Interviewer: How does a small protein grip a site made mostly of loops and crowded with arginines and lysines? The target is a MOSC domain-containing protein from Chloroflexota, and the binder has 67 residues.

Target: MPLEGTVKSLGIAVSKLSPMDQVDKIELITGQGIVGDRHLRTDGTRSKRQILLMDIETLIEFGLSERDIKENITVQGIDFSLIKLGNIVRIGMDVVLEITGDCEPCSRMDELRSGLKNAIDGRRGMLAYVKSGGTISSGDSITVES

Starting binder: NKDKEELEHLLKYLKDLEEDLEDLQNGKSVDDPPNQPTEGVKSQEEAIKLDMDVTREDIRKVIKRMQ

Predicted complex (target, then binder):
Amino acid sequence: MPLEGTVKSLGIAVSKLSPMDQVDKIELITGQGIVGDRHLRTDGTRSKRQILLMDIETLIEFGLSERDIKENITVQGIDFSLIKLGNIVRIGMDVVLEITGDCEPCSRMDELRSGLKNAIDGRRGMLAYVKSGGTISSGDSITVES
Amino acid sequence: NKDKEELEHLLKYLKDLEEDLEDLQNGKSVDDPPNQPTEGVKSQEEAIKLDMDVTREDIRKVIKRMQ
């Protein structure tokens, strides 16, 4: 049975040290990433870690706000402990992502909250590759197929 | 103009990577989720160095297209 939820909020990394920009829509390009994000690459010779997804339920558990951990897509209603490498994520009408790994926390997590690096390990979000591009809006439906 | 925009984007990204590498070599942490170690890459420093090499190659390709 596919996992079902909604897109709660969206963010892009416009510059290295600035906070993530909250946006209502993002455009994803197959194999490249998000238009306007500093990580976007047009040649397709890039890593398969283009998009970071994180569930709002886990953020709330750790006392964090949306985009505090630099996620592009904040998801509501999906238990991220059930997501595995290779799972297919479908968002809205056209967008398809493939889960490519867990996001590992680094010691800068402790700047947000003492002890957070170790506490959030294994629960710091999921990285993904854009298999099929398109536009995502806040409120769009999202499914994860195991 | 598309090539010029891509070149400017890649040059800025390369500079960001150079700053991140310097930070790592000075013992500072870098939190950039897309630039975490990938398959077969054992450290963030190695991941950044590889991304710098790929970025330099992409820059060379763009410059060649503009000629």

Designer: It has to accommodate those charges, here with two helices and the loop between them. All structures and outcomes I describe come from a prediction model, and real binding may differ.

Interviewer: Take the binder's aspartate 58 to lysine.

Designer: Asp58, in the second helix, forms a salt bridge with the target's Arg41 but also lies near its Asp43. Computed binding goes down sharply, and the mutant has no reliable placement. Attraction to Arg41 probably matters more than repulsion from Asp43.

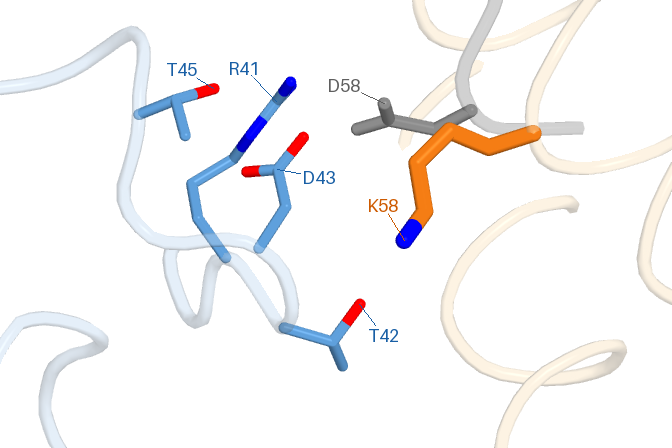
Aspartate 58 to lysine near target Arg41 and Asp43, with the old side chain gray, the new one orange and target residues blue. The close-ups each come from a single predicted structure, whose polar contacts are dashed; a bond that most other predictions lack is treated as absent in the text.

Interviewer: What about aspartate 16 to proline, glutamate 19 to alanine and aspartate 31 to asparagine?

Designer: In the first helix, Asp16 pairs with target Arg38 and Glu19 with Lys16, while the loop's Asp31 pairs with Arg124. The combination is predicted to be very damaging, leaving the complex uncertain. Lost charges or a proline-disrupted helix could be responsible.

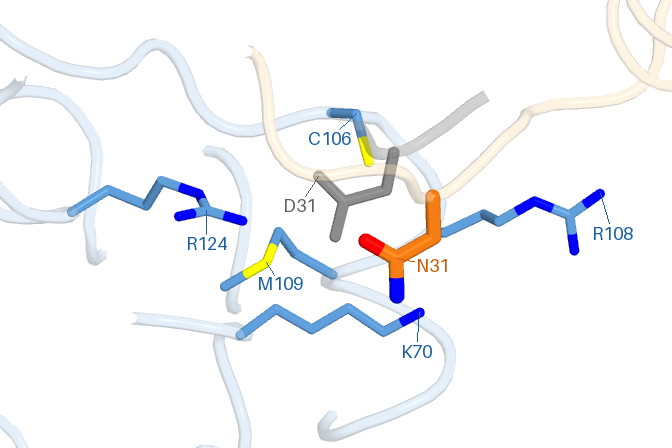
Aspartate 31 to asparagine near target Lys70, Arg108 and Arg124.

Interviewer: And glutamine 36 to proline with aspartate 51 to arginine?

Designer: Gln36, in the loop, touches target Cys103 and hydrogen-bonds to Glu104's backbone. Asp51, in the second helix, bridges to Arg41 and Arg46. This is a far poorer predicted binder, with no dependable arrangement. Arginine facing arginines seems unfavorable, though the proline may contribute.

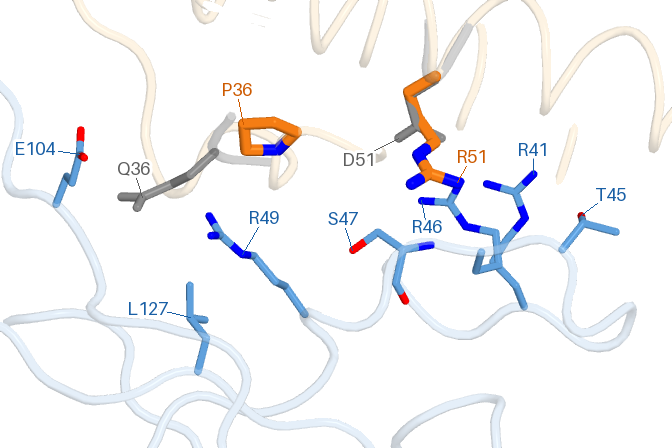
Glutamine 36 to proline and aspartate 51 to arginine, overlaid on the earlier pose near target Arg41, Arg46 and Glu104.

Interviewer: Suppose we change glutamate 19 to glycine and aspartate 20 to serine.

Designer: Both form salt bridges with target Lys16. The pair is predicted to be tolerated, with little change, so the starting design stays. Gly19 hardly reaches the lysine, but Ser20 and the binder's Asp16 backbone hydrogen-bond to it, which may compensate.

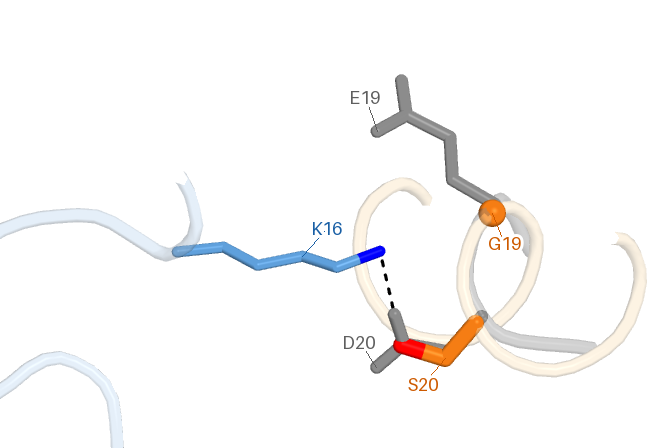
Glutamate 19 to glycine and aspartate 20 to serine beside target Lys16.

Interviewer: How about glutamate 6 to threonine, glutamate 19 to glutamine and serine 29 to asparagine?

Designer: Glu6, in the first helix, hydrogen-bonds to target Thr42, Glu19 pairs with Lys16, and the loop's Ser29 hydrogen-bonds to Ser107 and Arg108. Together they are predicted to impair binding severely, and placement becomes unreliable. Since Glu19's charge appears dispensable, I suspect the other substitutions.

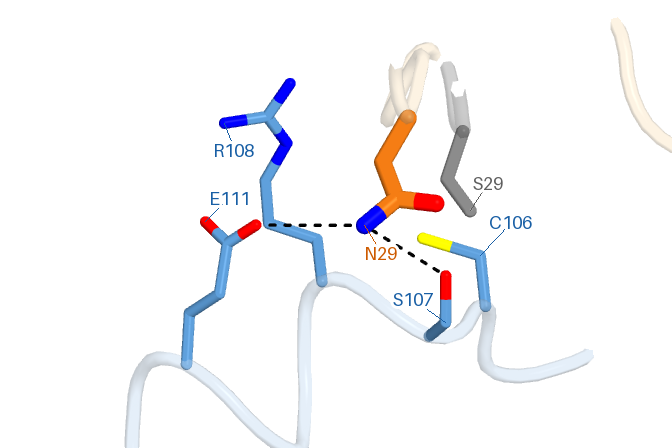
Serine 29 to asparagine near target Ser107 and Arg108.

Interviewer: What does proline 34 to leucine do?

Designer: Pro34 sits in the loop against target His39. Leucine is predicted to improve binding, making this the best design so far. It keeps His39 and reaches Gln50 and Ile51, so added nonpolar contact is a plausible reason. The binder's Asp31 also gains a salt bridge with target Lys70, while Pro33 leaves Cys103.

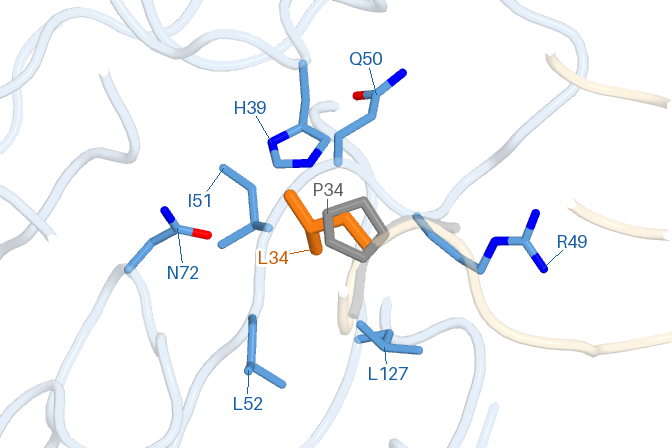
Proline 34 to leucine among target His39, Gln50 and Ile51.

Interviewer: From there, glutamate 19 to aspartate and leucine 50 to proline?

Designer: Glu19 pairs with target Lys16, while Leu50 has no lasting target contact. The mutant is expected to be a much weaker binder, with no trustworthy pose. Aspartate keeps the charge, so the likelier cause is proline distorting the second helix.

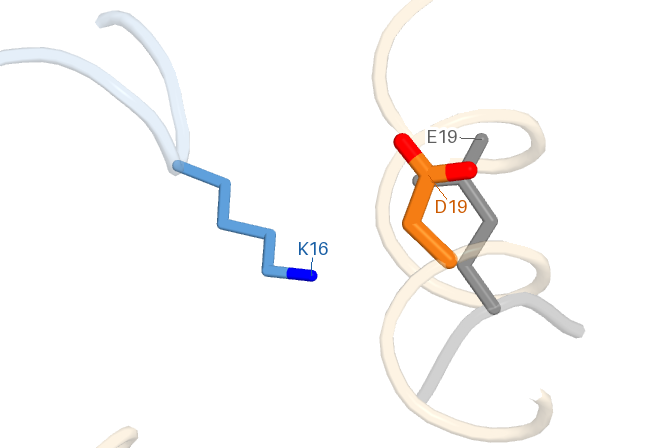
Glutamate 19 to aspartate beside target Lys16.

Interviewer: Consider glutamate 22 to lysine, serine 29 to glutamate and asparagine 35 to valine.

Designer: Glu22, in the first helix, makes no consistent contact. Ser29 meets target Ser107 and Arg108, and the loop's Asn35 grazes Arg49. Computed binding goes up, and all three carry forward. Glu29 hydrogen-bonds to Ser107's side chain and backbone and touches Cys106, while Lys22 and Val35 add no direct contact. The binder's Asp58 gains target Thr42, though Asp31 loses its bridge to Arg124. Glu29 may help, but its effect isn't isolated.

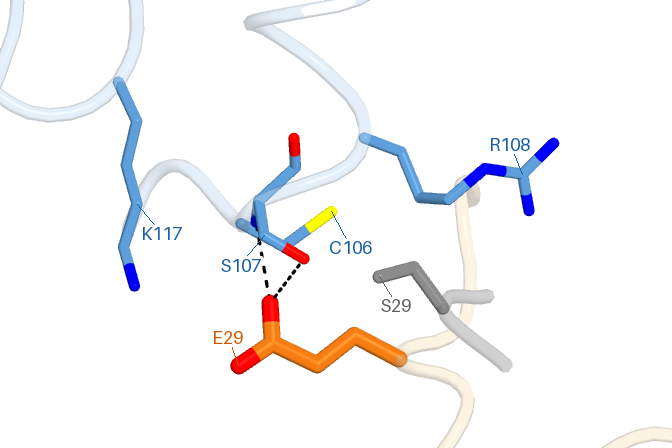
Serine 29 to glutamate near target Cys106, Ser107 and Arg108.

Interviewer: Then leucine 34 to valine with proline 37 to lysine?

Designer: Leu34 touches target His39 and Gln50, with a backbone hydrogen bond to Arg49. Pro37 rests against Glu104. The pair is predicted to be advantageous and gives the best design so far. Val34 gives up Gln50 but keeps the rest, Lys37 forms a salt bridge with Glu104, and the binder's Asp58 regains its bridge to Arg41. Better charge matching may explain the gain, though neither substitution appears alone.

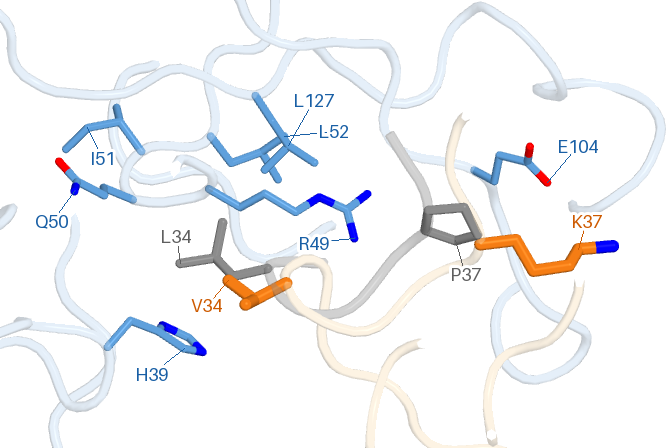
Leucine 34 to valine and proline 37 to lysine near target His39, Arg49 and Glu104.

Interviewer: What of glutamate 6 to glutamine and valine 62 to isoleucine?

Designer: Both touch target Thr42, from different helices. Computed binding is essentially unchanged, and neither is kept. Gln6 still hydrogen-bonds and Ile62 still makes contact, suggesting that this neutral threonine needs no charged partner.

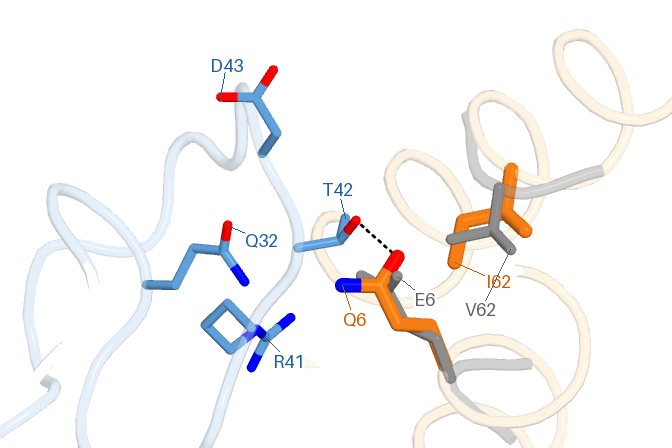
Glutamate 6 to glutamine and valine 62 to isoleucine around target Thr42.

Interviewer: In the loop, glutamate 29 to leucine, proline 33 to glycine and threonine 38 to serine?

Designer: Glu29 hydrogen-bonds to target Ser107 and Arg108, Pro33 lies against Leu52 and Lys70, and Thr38 against Arg49. Predicted binding is greatly impaired. The binder shifts: Leu29 makes contact without those hydrogen bonds, Gly33 only brushes the surface, Ser38 loses hold, and Asp31's backbone bond to target Lys70 disappears. The loop probably loses both anchoring and stiffness.

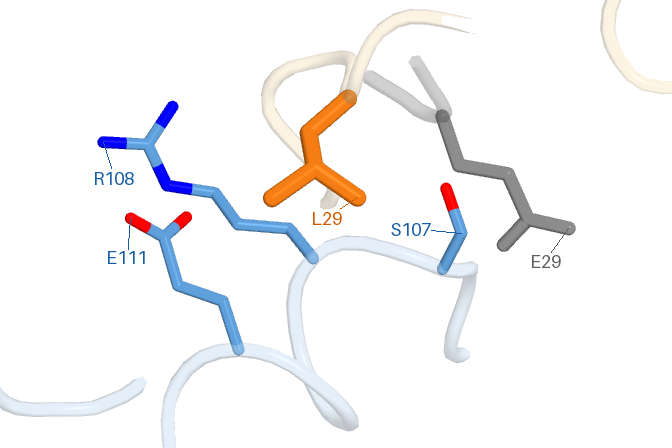
Glutamate 29 to leucine near target Ser107, Arg108 and Glu111, with the old binder overlaid on the new pose.

Interviewer: And tyrosine 13 to arginine, proline 33 to phenylalanine and arginine 65 to tyrosine?

Designer: Tyr13, in the first helix, lies against target Arg38 and His39, and Pro33 against Leu52 and Lys70. Arg65, in the second helix, hydrogen-bonds to Thr42. This mutant is a much poorer predicted binder whose position is unresolved. Arg13 may repel target Arg38, and phenylalanine may not fit the proline's space.

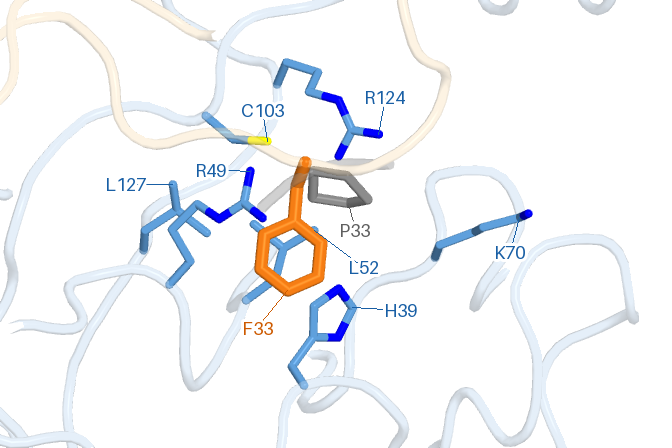
Proline 33 to phenylalanine near target Leu52 and Lys70.

Interviewer: What happens with threonine 55 to valine and glutamate 57 to leucine?

Designer: In the second helix, Thr55 hydrogen-bonds to target Arg41 and Glu57 pairs with Arg46. Computed binding falls steeply. Val55 scarcely meets Arg41, Leu57 has no stable partner, and the binder's Asp58 loses its Arg41 bridge too. Valine matches threonine's shape but lacks its hydroxyl, so these arginines seem to need oxygen partners.

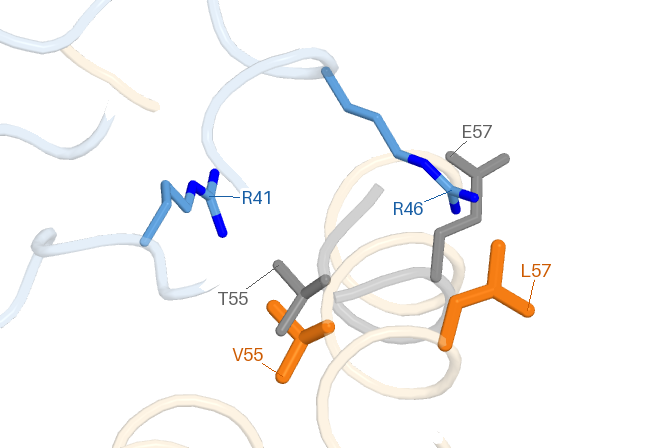
Threonine 55 to valine and glutamate 57 to leucine near target Arg41 and Arg46.

Interviewer: Take histidine 9 to phenylalanine, glutamine 36 to proline and lysine 37 to proline.

Designer: His9, in the first helix, hydrogen-bonds to the target backbone at Arg38 and Leu40. Gln36's backbone bonds to Arg49, and Lys37 pairs with Glu104. The set is predicted to be highly damaging, and no convincing complex emerges. Phenylalanine cannot replace histidine's hydrogen bonds, and consecutive prolines may constrain the loop. Position 37 holds proline in earlier designs, so that alone is an unlikely explanation.

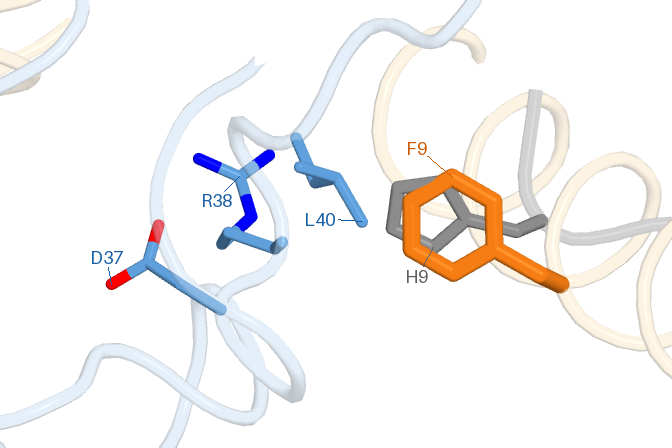
Histidine 9 to phenylalanine near target Arg38 and Leu40.

Interviewer: How about aspartate 16 to threonine, glutamate 19 to serine and valine 34 to alanine?

Designer: Asp16 and Glu19 pair with target Arg38 and Lys16 respectively, and Val34 touches His39. A far weaker binder is expected, with its placement in doubt. Losing the Arg38 bridge and shrinking the His39 contact are both plausible causes.

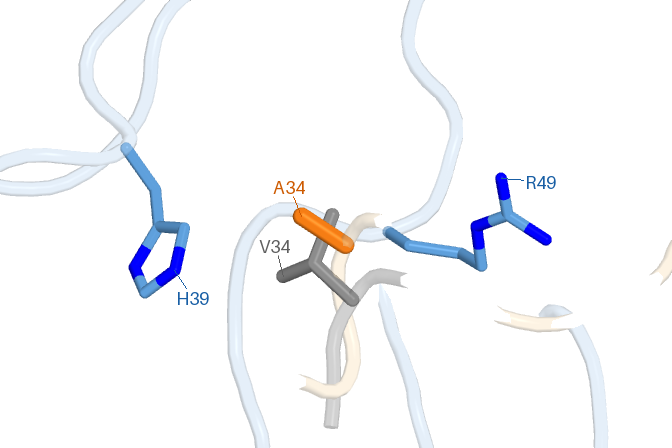
Valine 34 to alanine near target His39 and Arg49.

Interviewer: And tyrosine 13 to serine, aspartate 16 to arginine and lysine 37 to alanine?

Designer: Tyr13 and Asp16 both engage target Arg38, and Lys37 pairs with Glu104. Computed binding drops heavily, leaving no credible pose. Arg38 would presumably lose an aromatic neighbor and face a like charge, while alanine cannot bridge to Glu104.

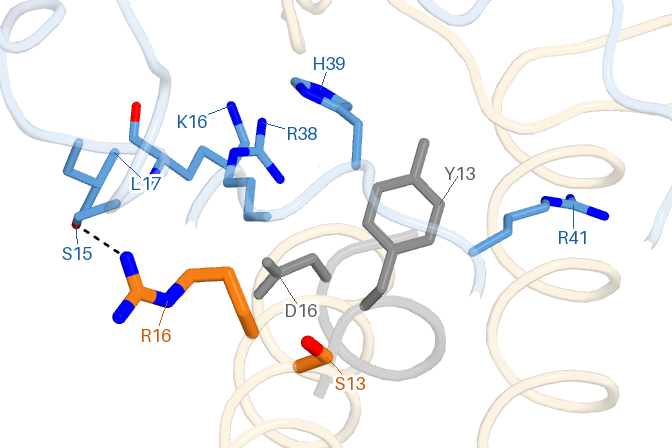
Tyrosine 13 to serine and aspartate 16 to arginine near target Lys16, Arg38 and His39.

Interviewer: Which design is best overall?

Designer: The one carrying glutamate 22 to lysine, serine 29 to glutamate, proline 34 to valine, asparagine 35 to valine and proline 37 to lysine. It is a far better predicted binder than the start, with a confidently modelled interface.

Final binder: NKDKEELEHLLKYLKDLEEDLKDLQNGKEVDDPVVQKTEGVKSQEEAIKLDMDVTREDIRKVIKRMQ

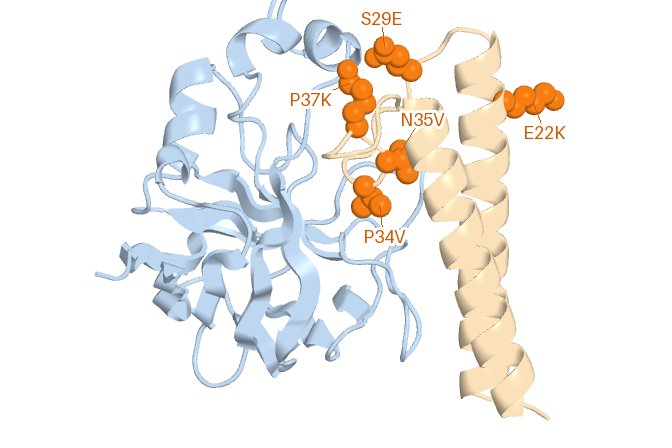
The final complex, with the target pale blue, the binder pale orange and side chains differing from the start as orange spheres.

Interviewer: So what does this target want?

Designer: The predictions favor oxygen-bearing side chains facing its arginines: binder Asp16 and Asp32 at Arg38, Asp51, Thr55 and Asp58 at Arg41, and Glu57 at Arg46. They also favor keeping binder His9 and Tyr13 beside target Arg38.

In the binder's loop, they favor a hydrogen-bonding residue at 29 for target Ser107, Asp31 for Lys70, compact Pro33 against Leu52, valine or leucine at 34 against His39, and Lys37 opposite Glu104. Binder positions 6, 19, 20 and 62 look more forgiving.

They disfavor positive charges facing the arginines, nonpolar replacements for hydrogen-bonding groups, and prolines within helices. Most of these preferences are inferred from grouped substitutions; only the predicted cost of lysine at 58 and benefit of leucine at 34 are seen in isolation.